User: A tryptophan in a loop is the only aromatic residue at this site on a GAF domain-containing protein from Couchioplanes caeruleus, and a 64-residue minibinder is set against it.

Target: MHLLLGAAAAAPSDADMLELGLSQAIAATGAGSAVLGTLRDRSTLDLAMVTEGGGRISRCGALRVGPRYPLTDAIARERPVWLSSAAEIAAAYPTAGGLWGRAFAAVPVMVRGVPMGAIGVIHDEGGHLFTAAQRTCLRAVADICALVMAYRQAVGVDRPMPPLGHRYAAHEAGR

Starting binder: MSPKLKKRVKKLIKKVKFVKYMLKHQDPDYVNRSIERLIDEFAEQYGLDDETVEEVIEYIEEQL

Co-folded model of the target and the binder:
């Protein structure tokens, strides 16, 4: 297993494994998309997304860890978040905006009790009740992501996703 | 755009909206380059020619 994960330059193999995990989360829950947050440091979470039937895992920005967003709150609390309706999301996260869907679940990615990130699934079409089997599946996907992250740190092949500032050299607004 | 392509572009728009929302307080050039990267990855994945990419960009802008 570790030879396949660490066989070459890091990014494509790692992206494939994490993409597969997020795709399995989508399939298990019927979500339209899944997100992976990877902690850059104790306060910054780099985001990536996979869509149902869509393309490759793609970097989609960064967030600060904290209670404002359901994904980052799961990391800060070190506990899953299960939100079955738009009303529940709005009640729990009134300043989060509408991008977290009409149902959302997040599970922190934990290595030996330390958060390394979180995964989440987003249902855009309507509410969704996360069954016990689905919650178990999402926890298993988070554990797979944890193993990938821990393995890569141990073998030293992991280049973290570039910091957002690194990718964001200036040029004019107004496309 | 074909119905098949439009369906794919709607999924891309989800990622674009995430980038715009999550980076709304960043340098606009940074936001635009992030969106351009998403579009470039999409075009490469589906083998789109430049004319089709222009249609995709116009559609995305209409949906934002």
């Amino acid at each position: 297993m570790h030879l396949l994960l660490g066989a070459a330059a890091a990014a494509p193999s790692d992206a494939d494994m994490l993409e597969l995990g997020l795709s399995q989360a989508i399939a298990a829950t019927g979500a339209g998309s899944a997100v992976l947050g990877t902690l850059r440091d104790r306060s910054t979470l780099d985001l990536a997304m996979v869509t149902e039937g869509g393309g490759r895992i793609s970097r989609c920005g960064a967030l600060r860890v904290g209670p404002r967003y359901p994904l980052t709150d799961a990391i800060a609390r070190e506990r899953p978040v299960w939100l079955s309706s738009a009303a529940e999301i709005a009640a729990a996260y009134p300043t989060a905006g509408g991008l977290w869907g009409r149902a959302f679940a997040a599970v922190p990615v934990m290595v030996r009790g330390v958060p390394m990130g979180a995964i989440g699934v987003i249902h855009d079409e309507g509410g969704h009740l996360f069954t016990a089997a689905q919650r178990t599946c999402l926890r298993a996907v988070a554990d797979i992501c944890a193993l990938v992250m821990a393995y890569r740190q141990a073998v030293g092949v992991d280049r973290p996703m570039p910091p957002l500032g690194h990718r964001y050299a200036a040029h004019e607004a107004g496309r | 755009m074909s119905p098949k392509l439009k369906k794919r572009v709607k999924k891309l728009i989800k990622k674009v909206k995430f980038v715009k929302y999550m980076l709304k307080h960043q340098d606009p050039d940074y936001v635009n380059r992030s969106i351009e990267r998403l579009i470039d990855e999409f075009a490469e994945q589906y083998g789109l020619d430049d004319e089709t990419v222009e249609e995709v960009i116009e559609y995305i802008e209409e949906q934002l």

Where do these structures and outcomes come from?

Reply: All are predicted by computer, and none is measured. Each variant carries swaps in the binder and is compared with the incumbent, the best design so far.

User: Is Tyr21Leu with Glu41Lys harmful or helpful? Tyr21, in the first helix, rests on target Leu99 and hydrogen-bonds to the Ala96 backbone. Glu41, in the second, hydrogen-bonds to target Ser58.

Reply: Harmful, by prediction, so the starting design stays. No reliable bound arrangement emerges. Leucine cannot make the tyrosine's hydrogen bond, and lysine reverses a charge near target arginines, so either could be responsible.

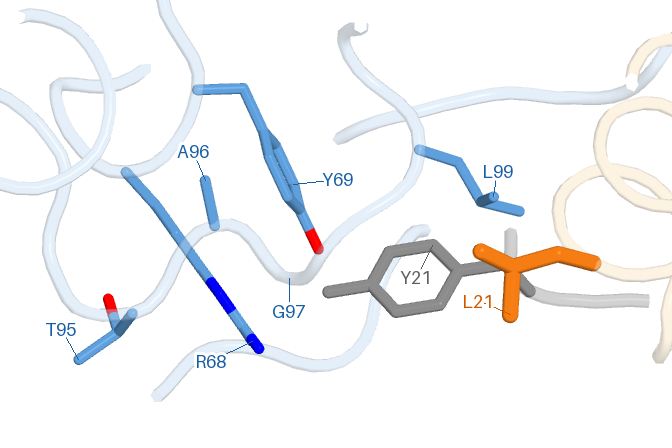
Tyr21Leu near target Ala96 and Leu99, with old side chains gray, new ones orange and target residues blue. These views use one predicted model apiece and draw its polar contacts as dashes; some don't hold up in repeat predictions, and the text doesn't count them.

User: How does Tyr21Asn with Met22Ile compare with the incumbent? Tyr21 touches target Ala96 and Leu99, while Met22 lies against target Leu47, Leu63 and Trp100.

Reply: It probably outperforms it by far, and becomes the incumbent. The binder shifts, with Asn21 still on target Leu99 and Ile22 meeting Leu47, Gly61, Leu63 and Leu99. Binder Lys14 loses its salt bridge to target Asp124. Compact, branched isoleucine may suit this hydrophobic patch, though the credit belongs to the pair.

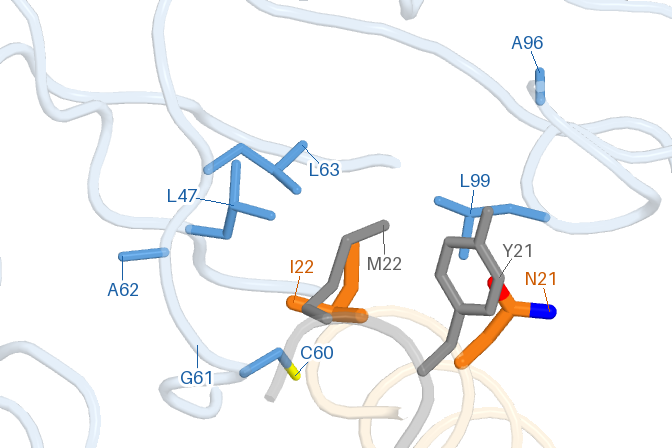
Met22Ile and Tyr21Asn near target Leu47, Leu63 and Leu99.

User: Should Lys15Trp with Asn21Leu leave binding intact or change it? Lys15 lies along target Met49 and Thr51, hydrogen-bonding to Ser58 and the Arg56 backbone. Asn21 touches target Leu99.

Reply: The prediction is a large change for the worse, with no dependable placement of the binder. A bulky indole probably cannot replace a slender chain with a hydrogen-bonding tip, but Leu21 is also suspect.

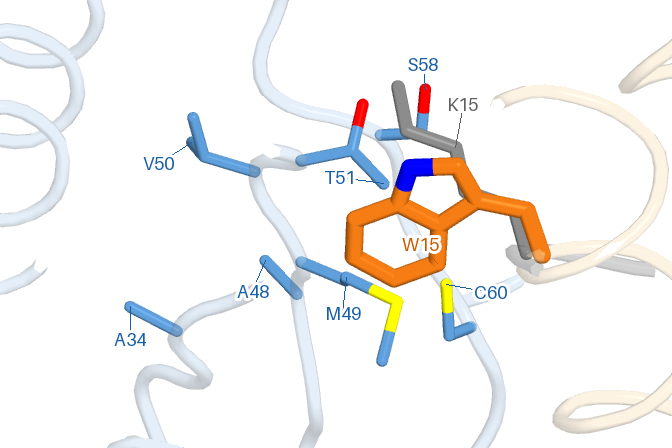
Lys15Trp laid onto the earlier pose, near target Met49, Thr51 and Ser58.

User: Is Asn21Trp with Tyr30Glu good or bad news? Asn21 sits on target Leu99, and Tyr30, in the second helix, grazes target Tyr168.

Reply: Neutral news: predicted binding is about the same, and the incumbent stays. Trp21 contacts target Tyr69, Ala96, Leu99 and Phe104, and Glu30 forms a salt bridge with target Arg64. However, the binder moves, losing its Lys11 salt bridge and its Phe18 contact with target Leu99. Gains and losses may cancel.

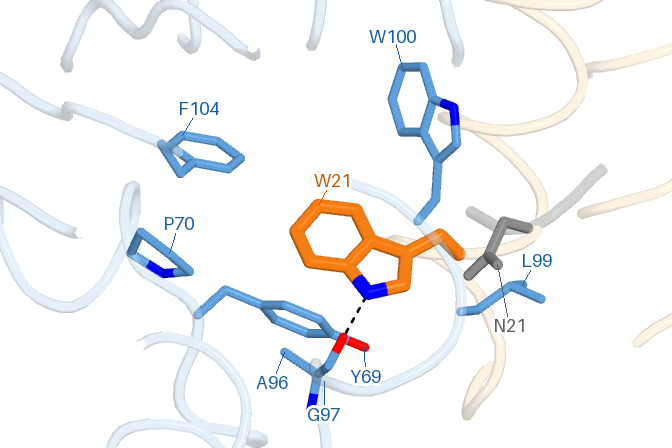
Asn21Trp near target Tyr69, Leu99 and Phe104.

User: Does Ile22Asn with Leu23Ile hurt or help? Ile22 covers target Leu47, Gly61, Leu63 and Leu99, while Leu23 just brushes Gly61.

Reply: It hurts predicted binding badly. Asn22 keeps only target Leu63, Ile23 reaches Gly61 and Ala62, and the shift pulls binder Phe18 off target Val35. A polar amide among leucines is the likelier problem, since it sheds water without finding good hydrogen-bond partners.

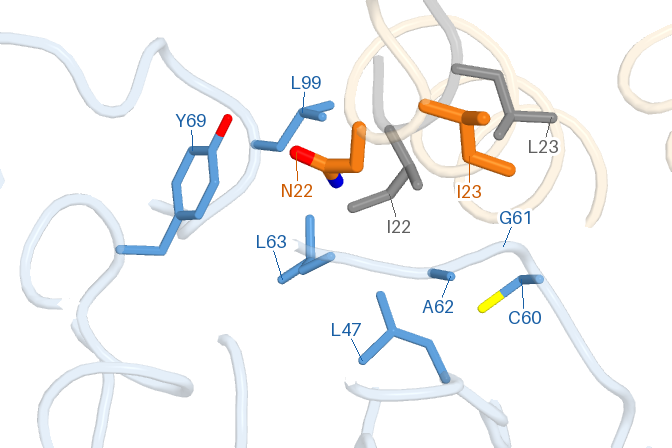
Ile22Asn and Leu23Ile near target Leu47, Gly61 and Leu63.

User: What happens with Gln26Glu and Ser34Val? Gln26 is in the binder's loop and Ser34 in its second helix, and neither has a lasting target contact.

Reply: Predicted binding decreases. Glu26 remains unengaged, while Val34 meets target Cys60. The binder shifts and its Glu41 loses the hydrogen bond to target Ser58, so the new contact may come at the expense of the existing fit.

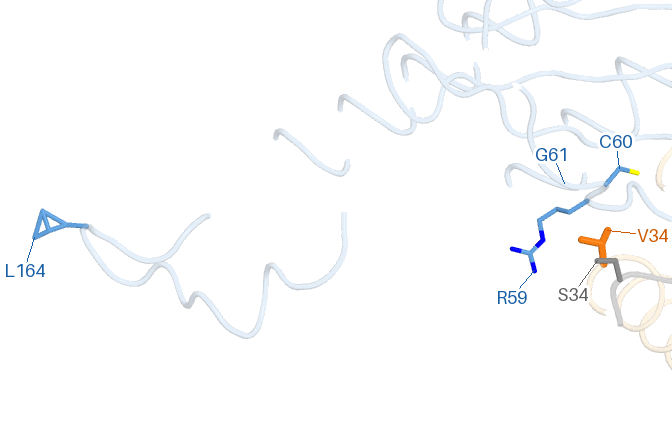
Ser34Val near target Arg59 and Cys60.

User: Is Asn21Leu with Arg37Gln harmful or helpful? Asn21 touches target Leu99, and Arg37, in the second helix, has no stable partner in the incumbent.

Reply: Very harmful, as modelled. Leu21 still touches target Leu99 and Gln37 reaches Leu164, while binder Ile22 slips off target Gly61. These small changes hardly explain the drop. Every variant with Leu21 so far fares worse, though always with a second swap.

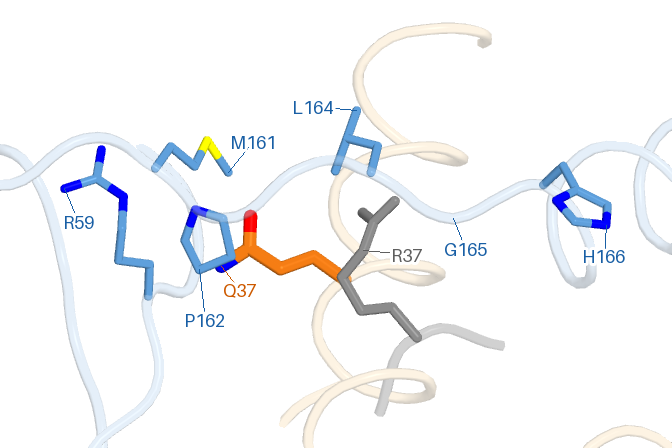
Arg37Gln near target Arg59 and Leu164.

User: How does Arg33Ser with Arg37His compare? Neither of these second-helix arginines holds on to the target.

Reply: It probably matches the incumbent, which stays. The pose moves, but neither new residue finds a lasting partner. Both arginines appear dispensable in this design.

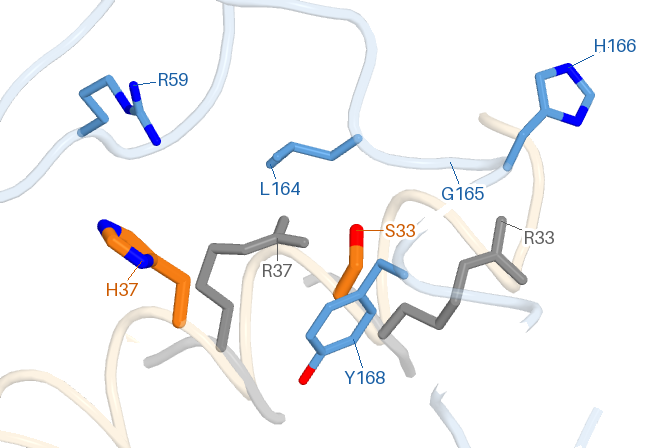
Arg37His and Arg33Ser near target Arg59, Leu164 and His166.

User: Should Tyr30Arg with Leu38Phe leave binding intact or change it? Tyr30 skims target Tyr168, and Leu38, in the same helix, lightly touches target Ser58 and Arg59.

Reply: Expect a large change for the worse. Arg30 finds no partner, and Phe38 presses on target Ser58, Arg59 and Cys60. Binder Lys15 stops packing against Ser58, and binder Glu41 loses its hydrogen bond there. The ring may crowd that strand, although Arg30 could contribute.

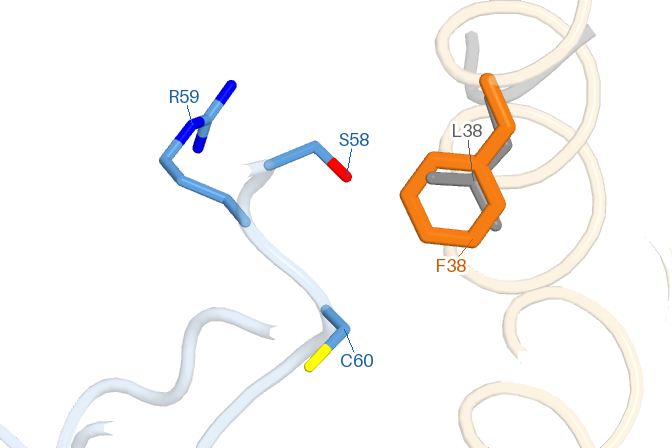
Leu38Phe near target Ser58, Arg59 and Cys60.

User: Is Ser34Arg with Gln45Leu good or bad news? Ser34 has no regular partner. Gln45, late in the second helix, lies on target Arg56 and hydrogen-bonds to the Gly54 backbone.

Reply: Bad news: predicted binding suffers greatly. In a shifted pose, Arg34 lies against target Arg59 and bonds to its backbone, while Leu45 only grazes Gly55. A glycine-rich loop offers mostly backbone, with which leucine's side chain cannot hydrogen-bond, so that loss may matter.

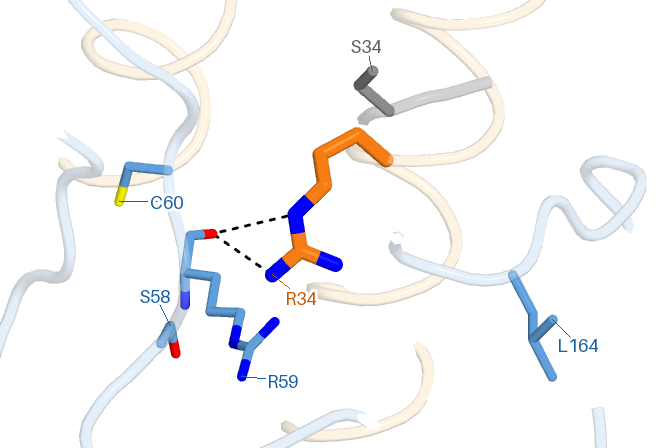
Ser34Arg near target Ser58 and Arg59.

User: Does Phe18Met with Ile22Leu hurt or help? Phe18, in the first helix, sits among target Val35, Leu47, Met49, Cys60, Leu99, Trp100 and Ile122. Ile22 covers the adjoining leucines and Gly61.

Reply: It hurts, in the prediction. The binder shifts, Met18 misses target Val35, Trp100 and Ile122, and Leu22 trades Leu99 for Cys60. Both remain hydrophobic, so shape probably matters: a flexible chain seems to fill the pocket less fully than a ring.

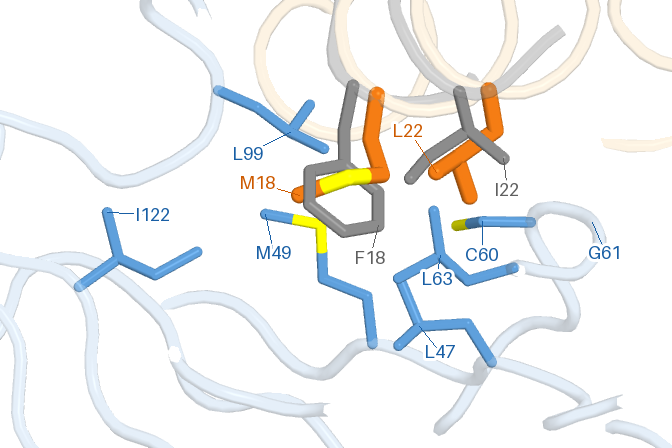
Phe18Met and Ile22Leu near target Leu47, Met49 and Ile122.

User: What happens with Lys11Glu and Gln45Lys? Lys11, in the first helix, touches target Gly53 and holds Glu52 by a salt bridge and a backbone hydrogen bond. Gln45 engages target Gly54 and Arg56.

Reply: Predicted binding decreases sharply. The pose changes, and Glu11 hydrogen-bonds to target Thr51 but loses Glu52. Lys45 loses the Gly54 bond and sits close to target Arg56. Each swap brings a like charge toward this loop, so repulsion is a plausible cause.

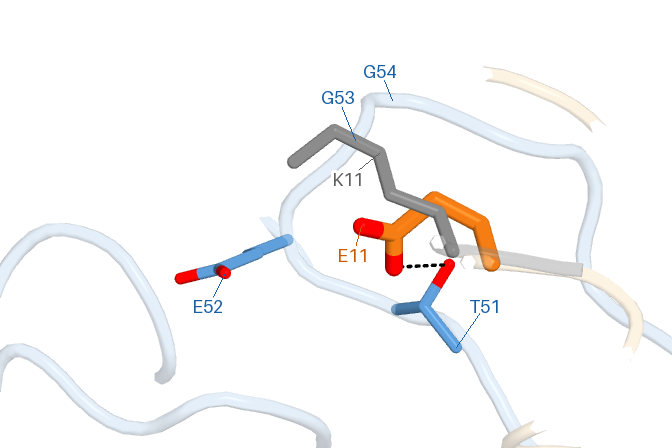
Lys11Glu near target Thr51, Glu52 and Gly53.

User: Is Phe18Arg with Gln45Asp harmful or helpful? Phe18 fills the pocket by target Trp100, and Gln45 holds the loop at target Gly54 and Arg56.

Reply: Very harmful, by prediction, and no convincing complex forms. Burying a charge among hydrophobic side chains is probably costly, though the shorter Asp45 may also fail to hold the loop.

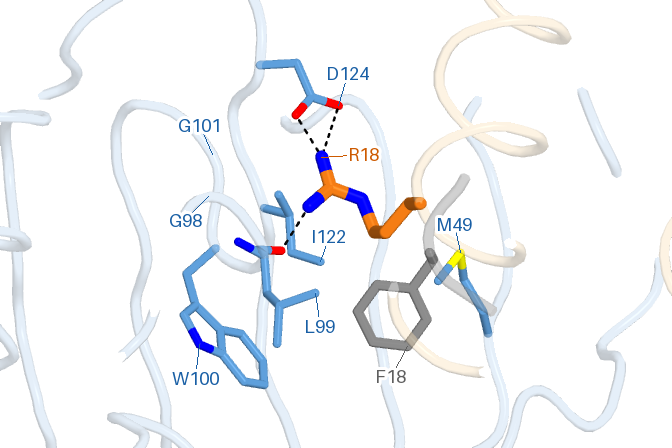
Phe18Arg near target Met49, Trp100 and Ile122.

User: How does Arg33Asn with Leu38Thr compare? Arg33 has no steady partner, and Leu38 brushes target Ser58 and Arg59.

Reply: It probably underperforms the incumbent by far, with no trustworthy pose. Such light contacts do not explain that. Since position 33 tolerates serine, suspicion falls on Thr38, which is more polar and less helix-friendly than leucine and might unsettle the binder itself.

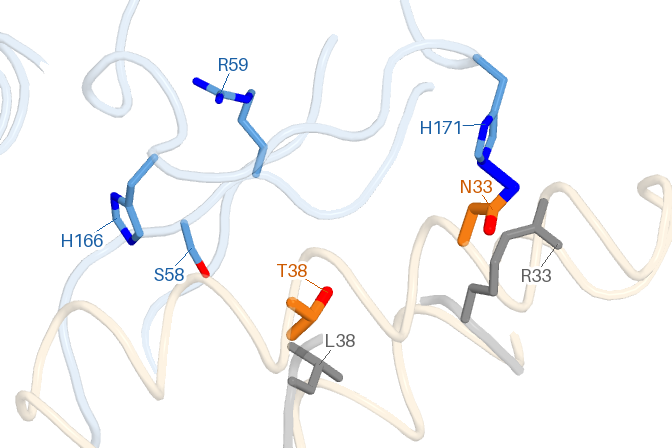
Leu38Thr and Arg33Asn near target Ser58, Arg59 and His166.

User: Should Lys7Tyr with Lys11Gly leave binding intact or change it? Lys7, early in the first helix, has no lasting contact. Lys11 touches target Gly53 and makes the salt bridge to Glu52.

Reply: The predicted change is for the better, and this becomes the incumbent. Tyr7 lies on target Glu52 and Gly53, and the Gly11 backbone hydrogen-bonds to target Thr51. Binder Lys15 and Gln45 gain hydrogen bonds to the target backbone at Gly54 and Arg56, respectively. Glycine may let the loop approach while tyrosine covers it, though neither swap is isolated. The salt bridge appears replaceable.

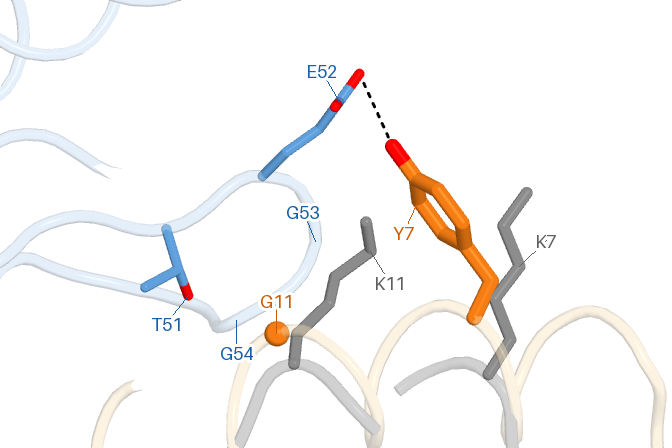
Lys11Gly and Lys7Tyr near target Thr51, Glu52 and Gly53.

User: Is Gln26Tyr with Arg37Asp good or bad news? Gln26 is still unengaged, while Arg37 now hydrogen-bonds to the backbone of target Arg59.

Reply: Bad news: predicted binding suffers, and the incumbent stays. Tyr26 reaches target Arg175, while Asp37 gives up the Arg59 bond and merely skims His166. The binder shifts, and its Lys15 and Tyr46 lose hydrogen bonds to target Gly54 and Gly53. That looser hold on the loop may outweigh the new contact.

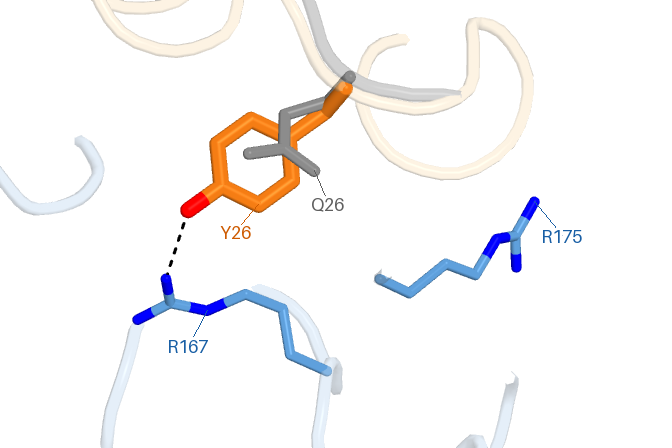
Gln26Tyr near target Arg167 and Arg175, with the old binder laid onto the new pose.

User: Which design is best overall?

Reply: The one carrying Lys7Tyr, Lys11Gly, Tyr21Asn and Met22Ile. It is predicted to bind far better than the start, with a confidently modelled interface.

Final binder: MSPKLKYRVKGLIKKVKFVKNILKHQDPDYVNRSIERLIDEFAEQYGLDDETVEEVIEYIEEQL

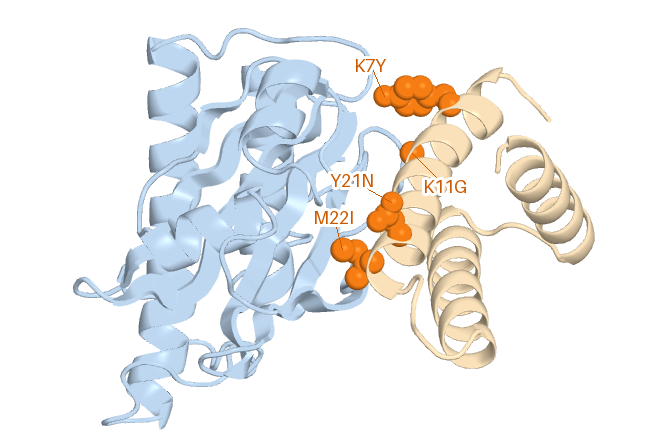
The final complex, with the target pale blue, the binder pale orange and side chains that differ from the start as orange spheres.

User: What does this target want from a binder?

Reply: The predictions favor a hydrophobic center on the first helix, with Phe18 in the pocket by target Met49, Trp100 and Ile122, and Ile22 on the adjoining leucines. Beside them, position 21 accommodates asparagine or tryptophan.

Along the target's glycine-rich loop and flanking strands, they favor close approach and hydrogen bonds. That means aromatic Tyr7 paired with tiny Gly11, a slender Lys15, Glu41 on target Ser58, and Gln45 and Tyr46 bonding to the loop backbone.

They disfavor polar or charged residues at 18 and 22, bulk at 15, leucine at 21, like charges facing target Glu52 or Arg56, and replacing Leu38 or Gln45. Extra contacts from positions 26, 30 and 34 bring no predicted gain. Because every swap comes paired, each single-position preference remains an inference.